Student: The target is an OmpH family outer membrane protein from Serratia: MKKTKNSQIKKLFILGVMATALAGCDQMGLTHSSIAYVDVAKTLSDSPVGKQEAEHNQQVRDVLLRANNEAQAKYKTMPESQQQQSRAADALALNELWQGEQGHAREQSIKAITAVIEDYRVSHKLDVVMNKATVLAADKKNDITDEIIAQLKSTQVKYGQLPTVTMKEPLPKTNTDINSPNGKLDGGARN

The starting minibinder is: DKILSFEFENDDDYDFEIIIFKDEGKWIVYLSINGEELTYTEDNIDPDFLFELLKNSAKEYLKEK

Backbone model:
Amino acid sequence: MKKTKNSQIKKLFILGVMATALAGCDQMGLTHSSIAYVDVAKTLSDSPVGKQEAEHNQQVRDVLLRANNEAQAKYKTMPESQQQQSRAADALALNELWQGEQGHAREQSIKAITAVIEDYRVSHKLDVVMNKATVLAADKKNDITDEIIAQLKSTQVKYGQLPTVTMKEPLPKTNTDINSPNGKLDGGARN
Amino acid sequence: DKILSFEFENDDDYDFEIIIFKDEGKWIVYLSINGEELTYTEDNIDPDFLFELLKNSAKEYLKEK
């Protein structure tokens, strides 16, 4: 009378099942919140992106100042009482263009930075990357700012074409279309 | 708080003044060239660039007088 020891087989089966269950739990990426944050302001200032934006903005500024200089010939053809209003109106229009161009350049800078952050997020299997400006408290190990700056080292940002501004006296009352990307200054030549 | 001012007077009695300042959340702009005055208000400007544009205009005016 010798009964086969099912208890040893059950022990090996239970041990194998427990080991399998533990191995299944080590699939930690599903339960692990992989959050990082980036200081976007520091990224702008300490990477080549900030310098490229500043250089582009200087070129925009130079275009607008040149347009302002060219408009001076227009003013002296007006009655003196109209000259001041025209100077003020044109300066305000150029100021509005300047603010818009700065906003566009910043948008392109942020897009370039965000593209690098997204590549980093995917390659490091992060769930979320937050702007440090919105983080109240976090572990310093989750700060990836310096790594993002390093990955931006060879980045060239595409800011697009410089604005075209025409400050010359409008053509006479002929059917002339003035095409400007910033053509708010064309005086509404449409019908 | 911020006040940007520029004044010039030459031997021919031409004068030129630009004042830009913020008052009660609005930008006040004063421009005077040879007695022709203009004052206006704006909600949203870059005051430093507007000042540069207006100075540039006035310098060109004074050169031709």
């Amino acid at each position: 009378m010798k009964k086969t020891k099912n208890s040893q087989i059950k022990k090996l089966f239970i041990l194998g099942v427990m080991a399998t269950a533990l191995a299944g739990c080590d699939q930690m990426g599903l339960t692990h919140s992989s959050i990082a944050y980036v200081d976007v302001a520091k990224t702008l200032s300490d990477s080549p992106v900030g310098k490229q934006e500043a250089e582009h903005n200087q070129q925009v500024r130079d275009v607008l100042l040149r347009a302002n200089n060219e408009a001076q010939a227009k003013y002296k053809t007006m009655p003196e009482s109209q000259q001041q209003q025209s100077r003020a109106a044109d300066a305000l229009a150029l100021n509005e263009l300047w603010q818009g161009e700065q906003g566009h350049a910043r948008e392109q800078s942020i897009k370039a930075i965000t593209a690098v952050i997204e590549d980093y997020r995917v390659s490091h299997k992060l769930d979320v990357v937050m702007n440090k400006a919105t983080v109240l408290a976090a572990d310093k190990k989750n700060d990836i700012t310096d790594e993002i700056i390093a990955q931006l080292k060879s980045t060239q940002v595409k800011y697009g074409q410089l604005p075209t501004v025409t400050m010359k006296e409008p053509l006479p009352k002929t059917n002339t279309d003035i095409n400007s990307p910033n053509g708010k200054l064309d005086g509404g030549a449409r019908n | 708080d911020k006040i940007l001012s520029f004044e010039f007077e030459n031997d021919d009695d031409y004068d030129f003044e630009i004042i830009i300042f913020k008052d009660e959340g609005k930008w006040i702009v004063y421009l005077s060239i040879n007695g022709e005055e203009l004052t206006y208000t704006e909600d949203n400007i870059d005051p430093d660039f507007l000042f540069e544009l207006l100075k540039n205009s006035a310098k060109e005016y004074l050169k031709e007088k």

Tutor: Every structure and outcome here is a computed prediction, with no laboratory measurement behind it.

Student: The first round gives the binder p.Glu52Lys and p.Ser57Leu. What changes?

Tutor: Glu52 forms a salt bridge with target Arg61 and touches Leu65, while Ser57 hydrogen-bonds to target Asn68 and Gln72. The pair is predicted to weaken binding greatly. Lys52 keeps only Leu65, and Leu57 rests against Asn68 and Arg87 without hydrogen bonds. Placing a positive charge near arginine and removing a hydroxyl probably both hurt. The starting design remains our template, the best so far.

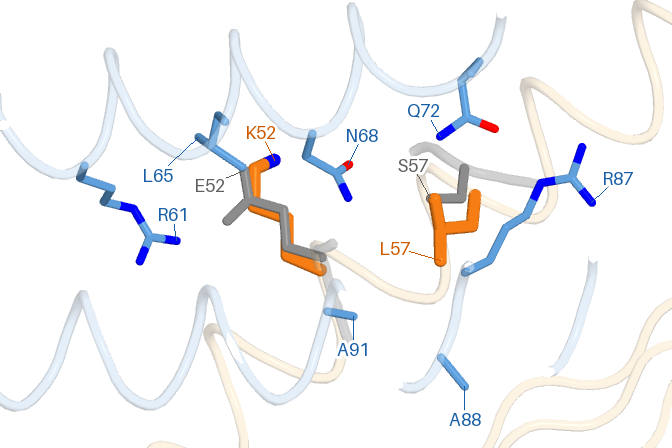
Substitutions p.Glu52Lys and p.Ser57Leu near target Arg61, Asn68 and Gln72, with old side chains gray, new ones orange and target residues blue. Here and below, any dashes link polar atoms that lie close in one sampled model; only those that persist from model to model count as bonds in the text.

Student: What about p.Asp46Ala with p.Tyr61His?

Tutor: Asp46, in a loop, hydrogen-bonds to target Trp98 and, through the backbone, Asn95. Binder Tyr61 only grazes target Gln83 and Arg87. Predicted binding weakens sharply, and the variant cannot be placed reliably. Alanine lacks the carboxylate to bond with Trp98, a plausible cause.

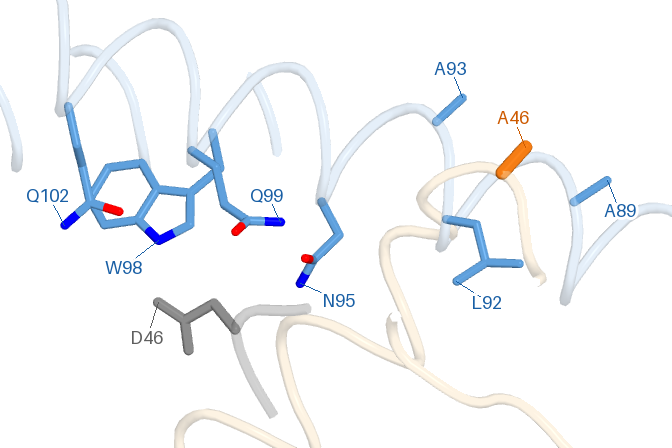
Substitution p.Asp46Ala near target Asn95 and Trp98, overlaid on the template's pose.

Student: And p.Ile33Leu with p.Glu37Ser?

Tutor: Ile33, on the third strand, lies against target Gln84 and Arg87; Glu37 has no lasting contact. Together they are predicted to strengthen binding, so both enter the template. Leu33 merely brushes Gln84 and Ser37 stays free, but binder Leu31 now reaches target Ala88, and binder Asn44 and Leu53 gain hydrogen bonds while Glu36 and Asn56 lose theirs. The binder may be seated better, though the contacts give no clear reason.

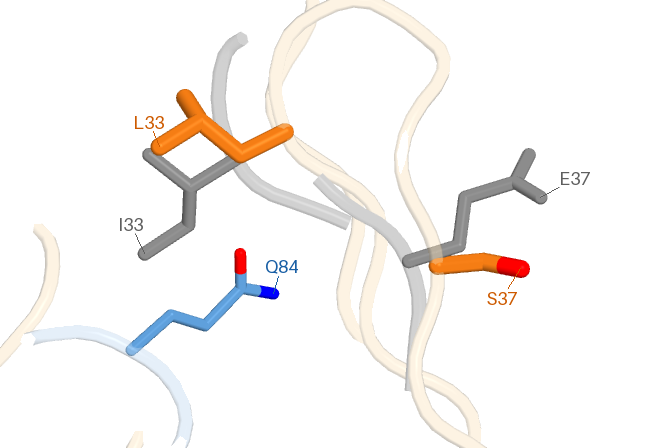
Substitutions p.Ile33Leu and p.Glu37Ser with target Gln84, the old binder overlaid on the new pose.

Student: How do p.Glu7Lys, p.Phe21Tyr, p.Leu38Val and p.Glu60Asp fare?

Tutor: Glu7 and Phe21 make no regular contact. Leu38 touches target Gln84 and Gln85, and Glu60, on the helix, touches target Gln72. This set is predicted to strengthen binding and becomes the template. Val38 and Asp60 keep those partners, and Asp60 adds a salt bridge to target Lys76. Binder Phe16 also settles against target Gln84 and Arg87, and binder Ser32 gains a backbone hydrogen bond to Gln84. These additions may explain the gain, but no single substitution can be credited.

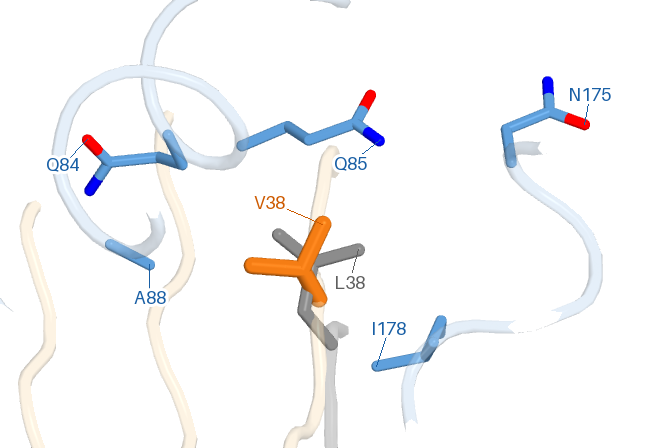
Substitution p.Leu38Val beside target Gln84, Gln85 and Ala88.

Student: What happens with p.Phe16Leu and p.Asn34Phe?

Tutor: Phe16 leans on target Gln84 and Arg87, and Asn34 hydrogen-bonds to target Glu80. The prediction is weaker binding. Neither replacement holds a contact, and binder Ser32 loses its backbone bond. Leucine probably lacks the ring's reach, while phenylalanine cannot replace an amide's hydrogen bond.

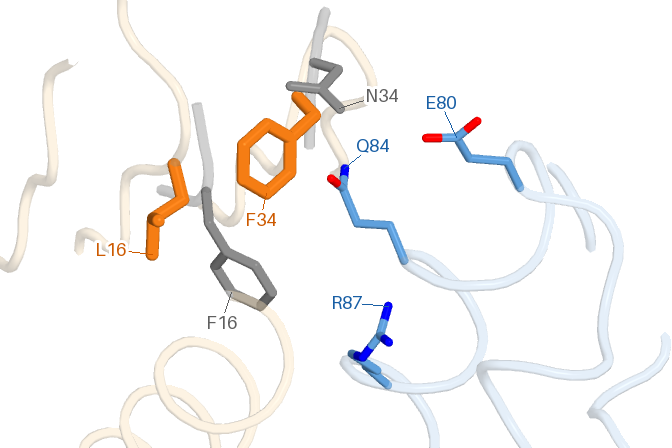
Substitutions p.Phe16Leu and p.Asn34Phe near target Glu80, Gln84 and Arg87.

Student: Next come p.Glu36Gln, p.Thr39Leu, p.Phe49His and p.Glu52Lys.

Tutor: Glu36 touches target Ser81, Thr39 is unengaged, and Glu52 pairs with target Arg61. Phe49 nestles among target Arg61, Leu64, Leu65 and Trp98. Binding is predicted to weaken severely, with no dependable docked structure. Histidine is probably too polar for that largely hydrophobic patch, and Lys52 again reverses a favorable charge.

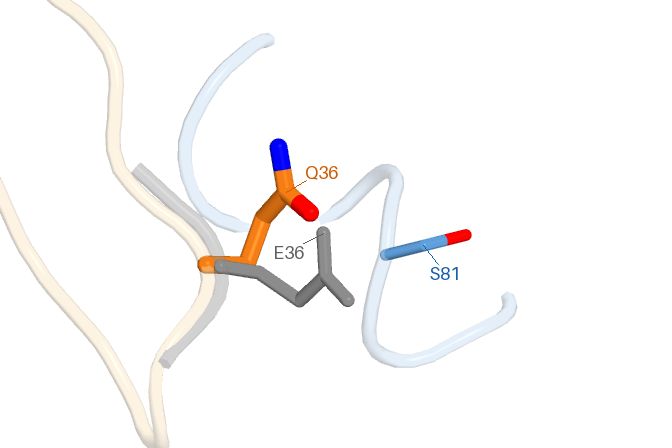
Substitution p.Glu36Gln near target Ser81, overlaid on the template's pose.

Student: What do p.Glu9Lys, p.Leu31Phe, p.Glu42Lys and p.Asn56Leu do?

Tutor: Glu9 has no stable partner. Leu31 touches target Gln84 and Ala88, Glu42 touches target Leu92, and Asn56 skims target Leu65, Asn68 and Asn69. These are predicted to weaken binding. Lys42 and Leu56 keep similar contacts, but Phe31 loses Ala88, and binder Phe16 and Ser32 disengage. The larger ring may crowd the sheet's fit.

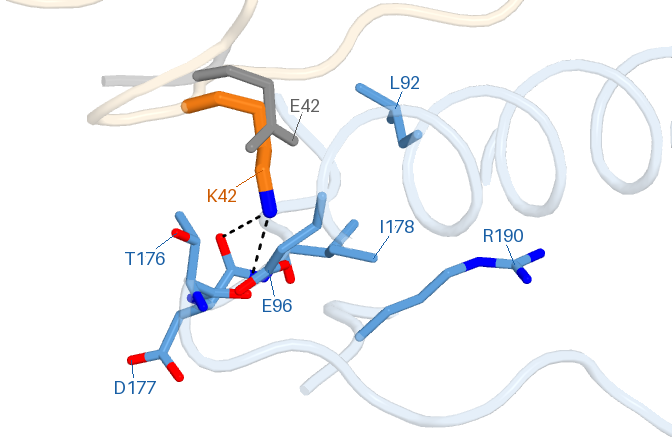
Substitution p.Glu42Lys near target Leu92, Glu96 and Arg190.

Student: And p.Asn44His with p.Leu54Asp?

Tutor: Asn44 hydrogen-bonds to target Gln99, and Leu54 covers target Ala91. The pair is predicted to weaken binding drastically, leaving the binder's position uncertain. Burying a charge against alanine's methyl group would be costly, and histidine may also disturb the loop's bonding.

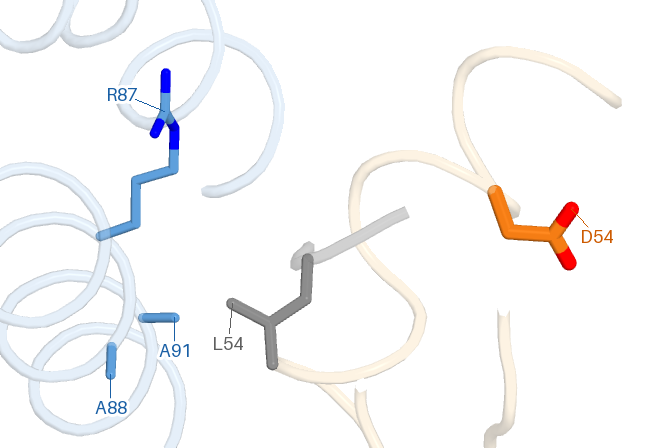
Substitution p.Leu54Asp near target Ala91, overlaid on the template's pose.

Student: How about p.Leu31Phe, p.Glu36Lys, p.Thr39Ile and p.Thr41Ile?

Tutor: Leu31 meets target Gln84 and Ala88, Glu36 meets target Ser81, and neither threonine engages. Weaker binding is predicted. Phe31 trades Ala88 for Arg87, and Lys36 only grazes Gln84. Binder Phe16 and Ser32 let go again, which casts suspicion on the shared Phe31 without isolating it.

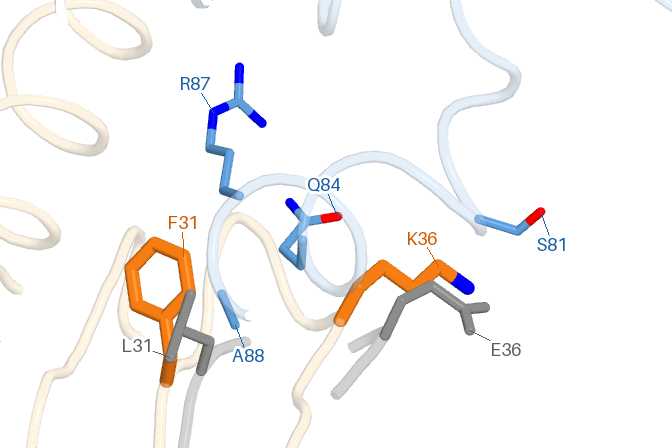
Substitutions p.Leu31Phe and p.Glu36Lys near target Ser81, Gln84, Arg87 and Ala88.

Student: What follows from p.Leu33Ser and p.Glu52Gln?

Tutor: In the current template, Leu33 spans target Glu80, Gln83 and Gln84, and Glu52 bridges to target Arg61. This combination is predicted to weaken binding. Ser33 hydrogen-bonds to Gln84 but loses the other neighbors, and Gln52 offers Arg61 only a neutral hydrogen bond. Those bonds apparently fail to repay the lost packing and charge attraction.

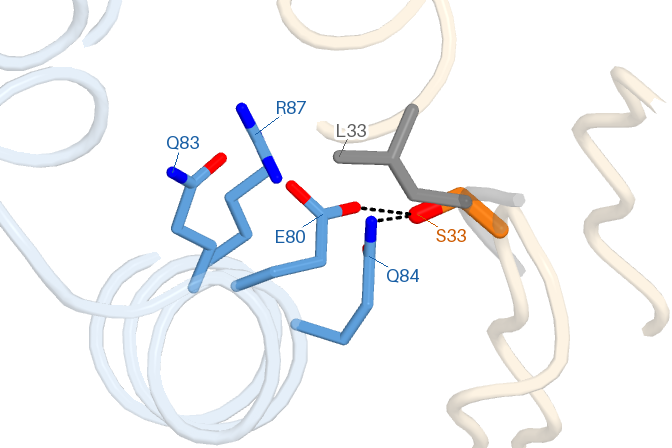
Substitution p.Leu33Ser near target Glu80, Gln83 and Gln84.

Student: Now take p.Leu33His, p.Tyr40Trp, p.Thr41Leu and p.Asp46Tyr.

Tutor: Leu33 covers target Glu80, Gln83 and Gln84, and Tyr40 lies against target Ala88, Leu92 and Ile178. Thr41 is free, and Asp46 bonds to target Asn95 and Trp98. The model predicts much weaker binding and finds no trustworthy arrangement. The bulkier rings may not fit, and Asp46's carboxylate is gone again.

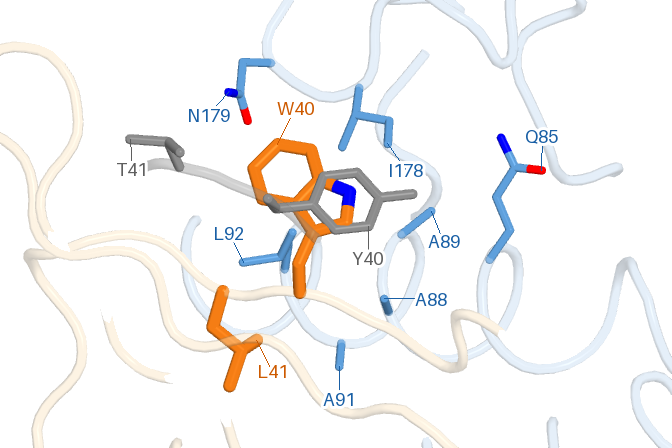
Substitutions p.Tyr40Trp and p.Thr41Leu with target Ala88, Leu92 and Ile178, overlaid on the template's pose.

Student: What about p.Ile3Lys, p.Glu24Asp, p.Ser37Gly and p.Glu64Ser?

Tutor: Only Glu64 holds a contact, a salt bridge to target Lys76. Predicted binding is essentially unchanged, and the template stays. Ser64 still touches Lys76 without the bridge. That charge pair seems dispensable, perhaps because binder Asp60 also pairs with Lys76.

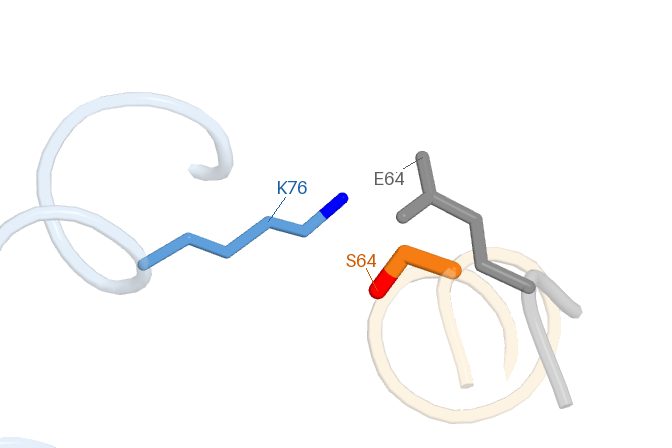
Substitution p.Glu64Ser beside target Lys76.

Student: And p.Tyr40Asn, p.Glu42Asp, p.Asp46Gln and p.Phe49Gln?

Tutor: Tyr40 and Glu42 both touch target Leu92, while Asp46 and Phe49 both meet target Trp98. The set is predicted to weaken binding heavily, and no reliable complex emerges. Swapping aromatic rings for amides probably strips away much of the hydrophobic contact.

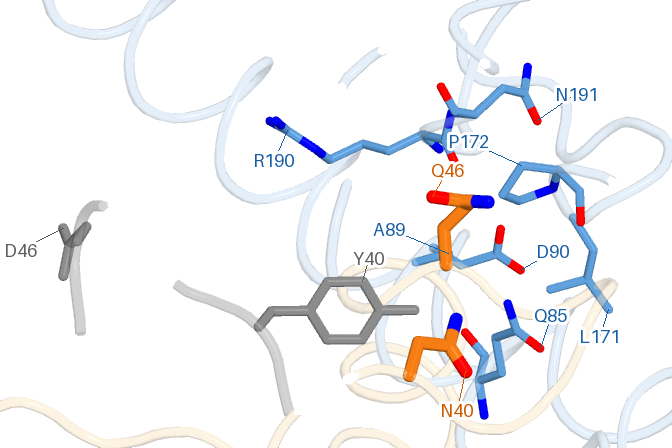
Substitutions p.Tyr40Asn and p.Asp46Gln with target Gln85, Ala89 and Arg190, overlaid on the template's pose.

Student: How do p.Leu33Ile, p.Glu42Pro, p.Ile45Val and p.Asp60Glu turn out?

Tutor: Leu33 contacts target Glu80, Gln83 and Gln84, and Glu42 contacts target Leu92. Ile45 brushes target Leu92, Asn95 and Gln99, and Asp60 bridges to target Lys76. Binding is predicted to weaken greatly. Ile33 keeps only Gln84, Glu60 touches Asn69 and Gln72 but loses the bridge, and binder Phe16 and Ser32 detach. Undoing earlier substitutions at 33 and 60 may contribute. Pro42 still touches Leu92, but proline could distort its strand.

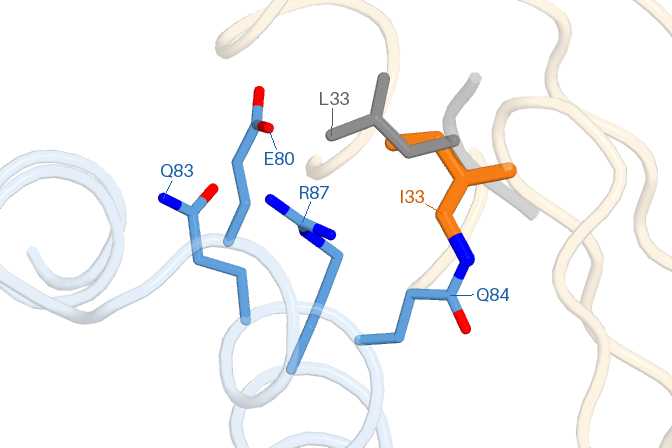
Substitution p.Leu33Ile near target Glu80, Gln83 and Gln84.

Student: What of p.Leu33Pro, p.Phe49Gln, p.Leu53Val and p.Asp60Ser?

Tutor: Leu33 sits by target Gln84, Phe49 by target Trp98, and Asp60 by target Lys76. Leu53 fits among target Leu65, Asn68, Ala91 and Leu94. Far weaker binding is predicted, with no convincing placement. Proline may disrupt the strand, while the helix gives up nonpolar surface and a salt bridge.

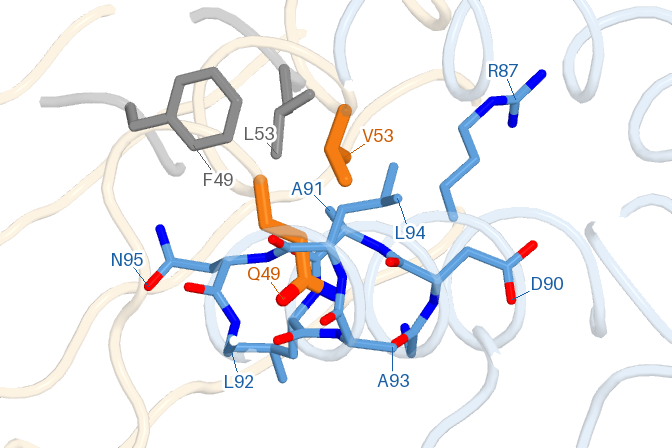
Substitutions p.Phe49Gln and p.Leu53Val with target Ala91, Leu94 and Asn95, overlaid on the template's pose.

Student: Which design is best overall?

Tutor: The template from round four, carrying p.Glu7Lys, p.Phe21Tyr, p.Ile33Leu, p.Glu37Ser, p.Leu38Val and p.Glu60Asp. It is predicted to bind more strongly than the start, with a confidently modelled interface: DKILSFKFENDDDYDFEIIIYKDEGKWIVYLSLNGESVTYTEDNIDPDFLFELLKNSAKDYLKEK

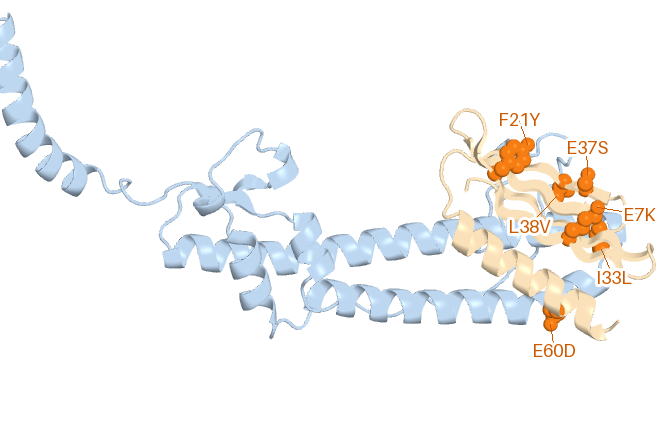
The final complex, with the target pale blue, the binder pale orange and side chains that differ from the start as orange spheres.

Student: So what does this target want from a binder?

Tutor: The predictions favor a hydrophobic center, although grouped substitutions make each position's importance an inference. Binder Phe49, Leu50, Leu53 and Leu54 cover the target's Leu64, Leu65, Ala91, Leu92, Leu94 and Trp98, with binder Tyr40 alongside on target Ala88 and Leu92. Around target Gln84, they favor a ring at binder position 16 and leucines at 31 and 33.

At the edges, they favor acidic side chains at 52 for target Arg61, 60 for Lys76 and 46 for Trp98, plus hydrogen-bonding groups at 34 for Glu80, 44 for Gln99 and 57 for Gln72. Position 64 appears tolerant. They argue against polar or charged replacements in the hydrophobic center, lysine facing target Arg61, extra bulk at 31 or 40, and proline in the contacting strands.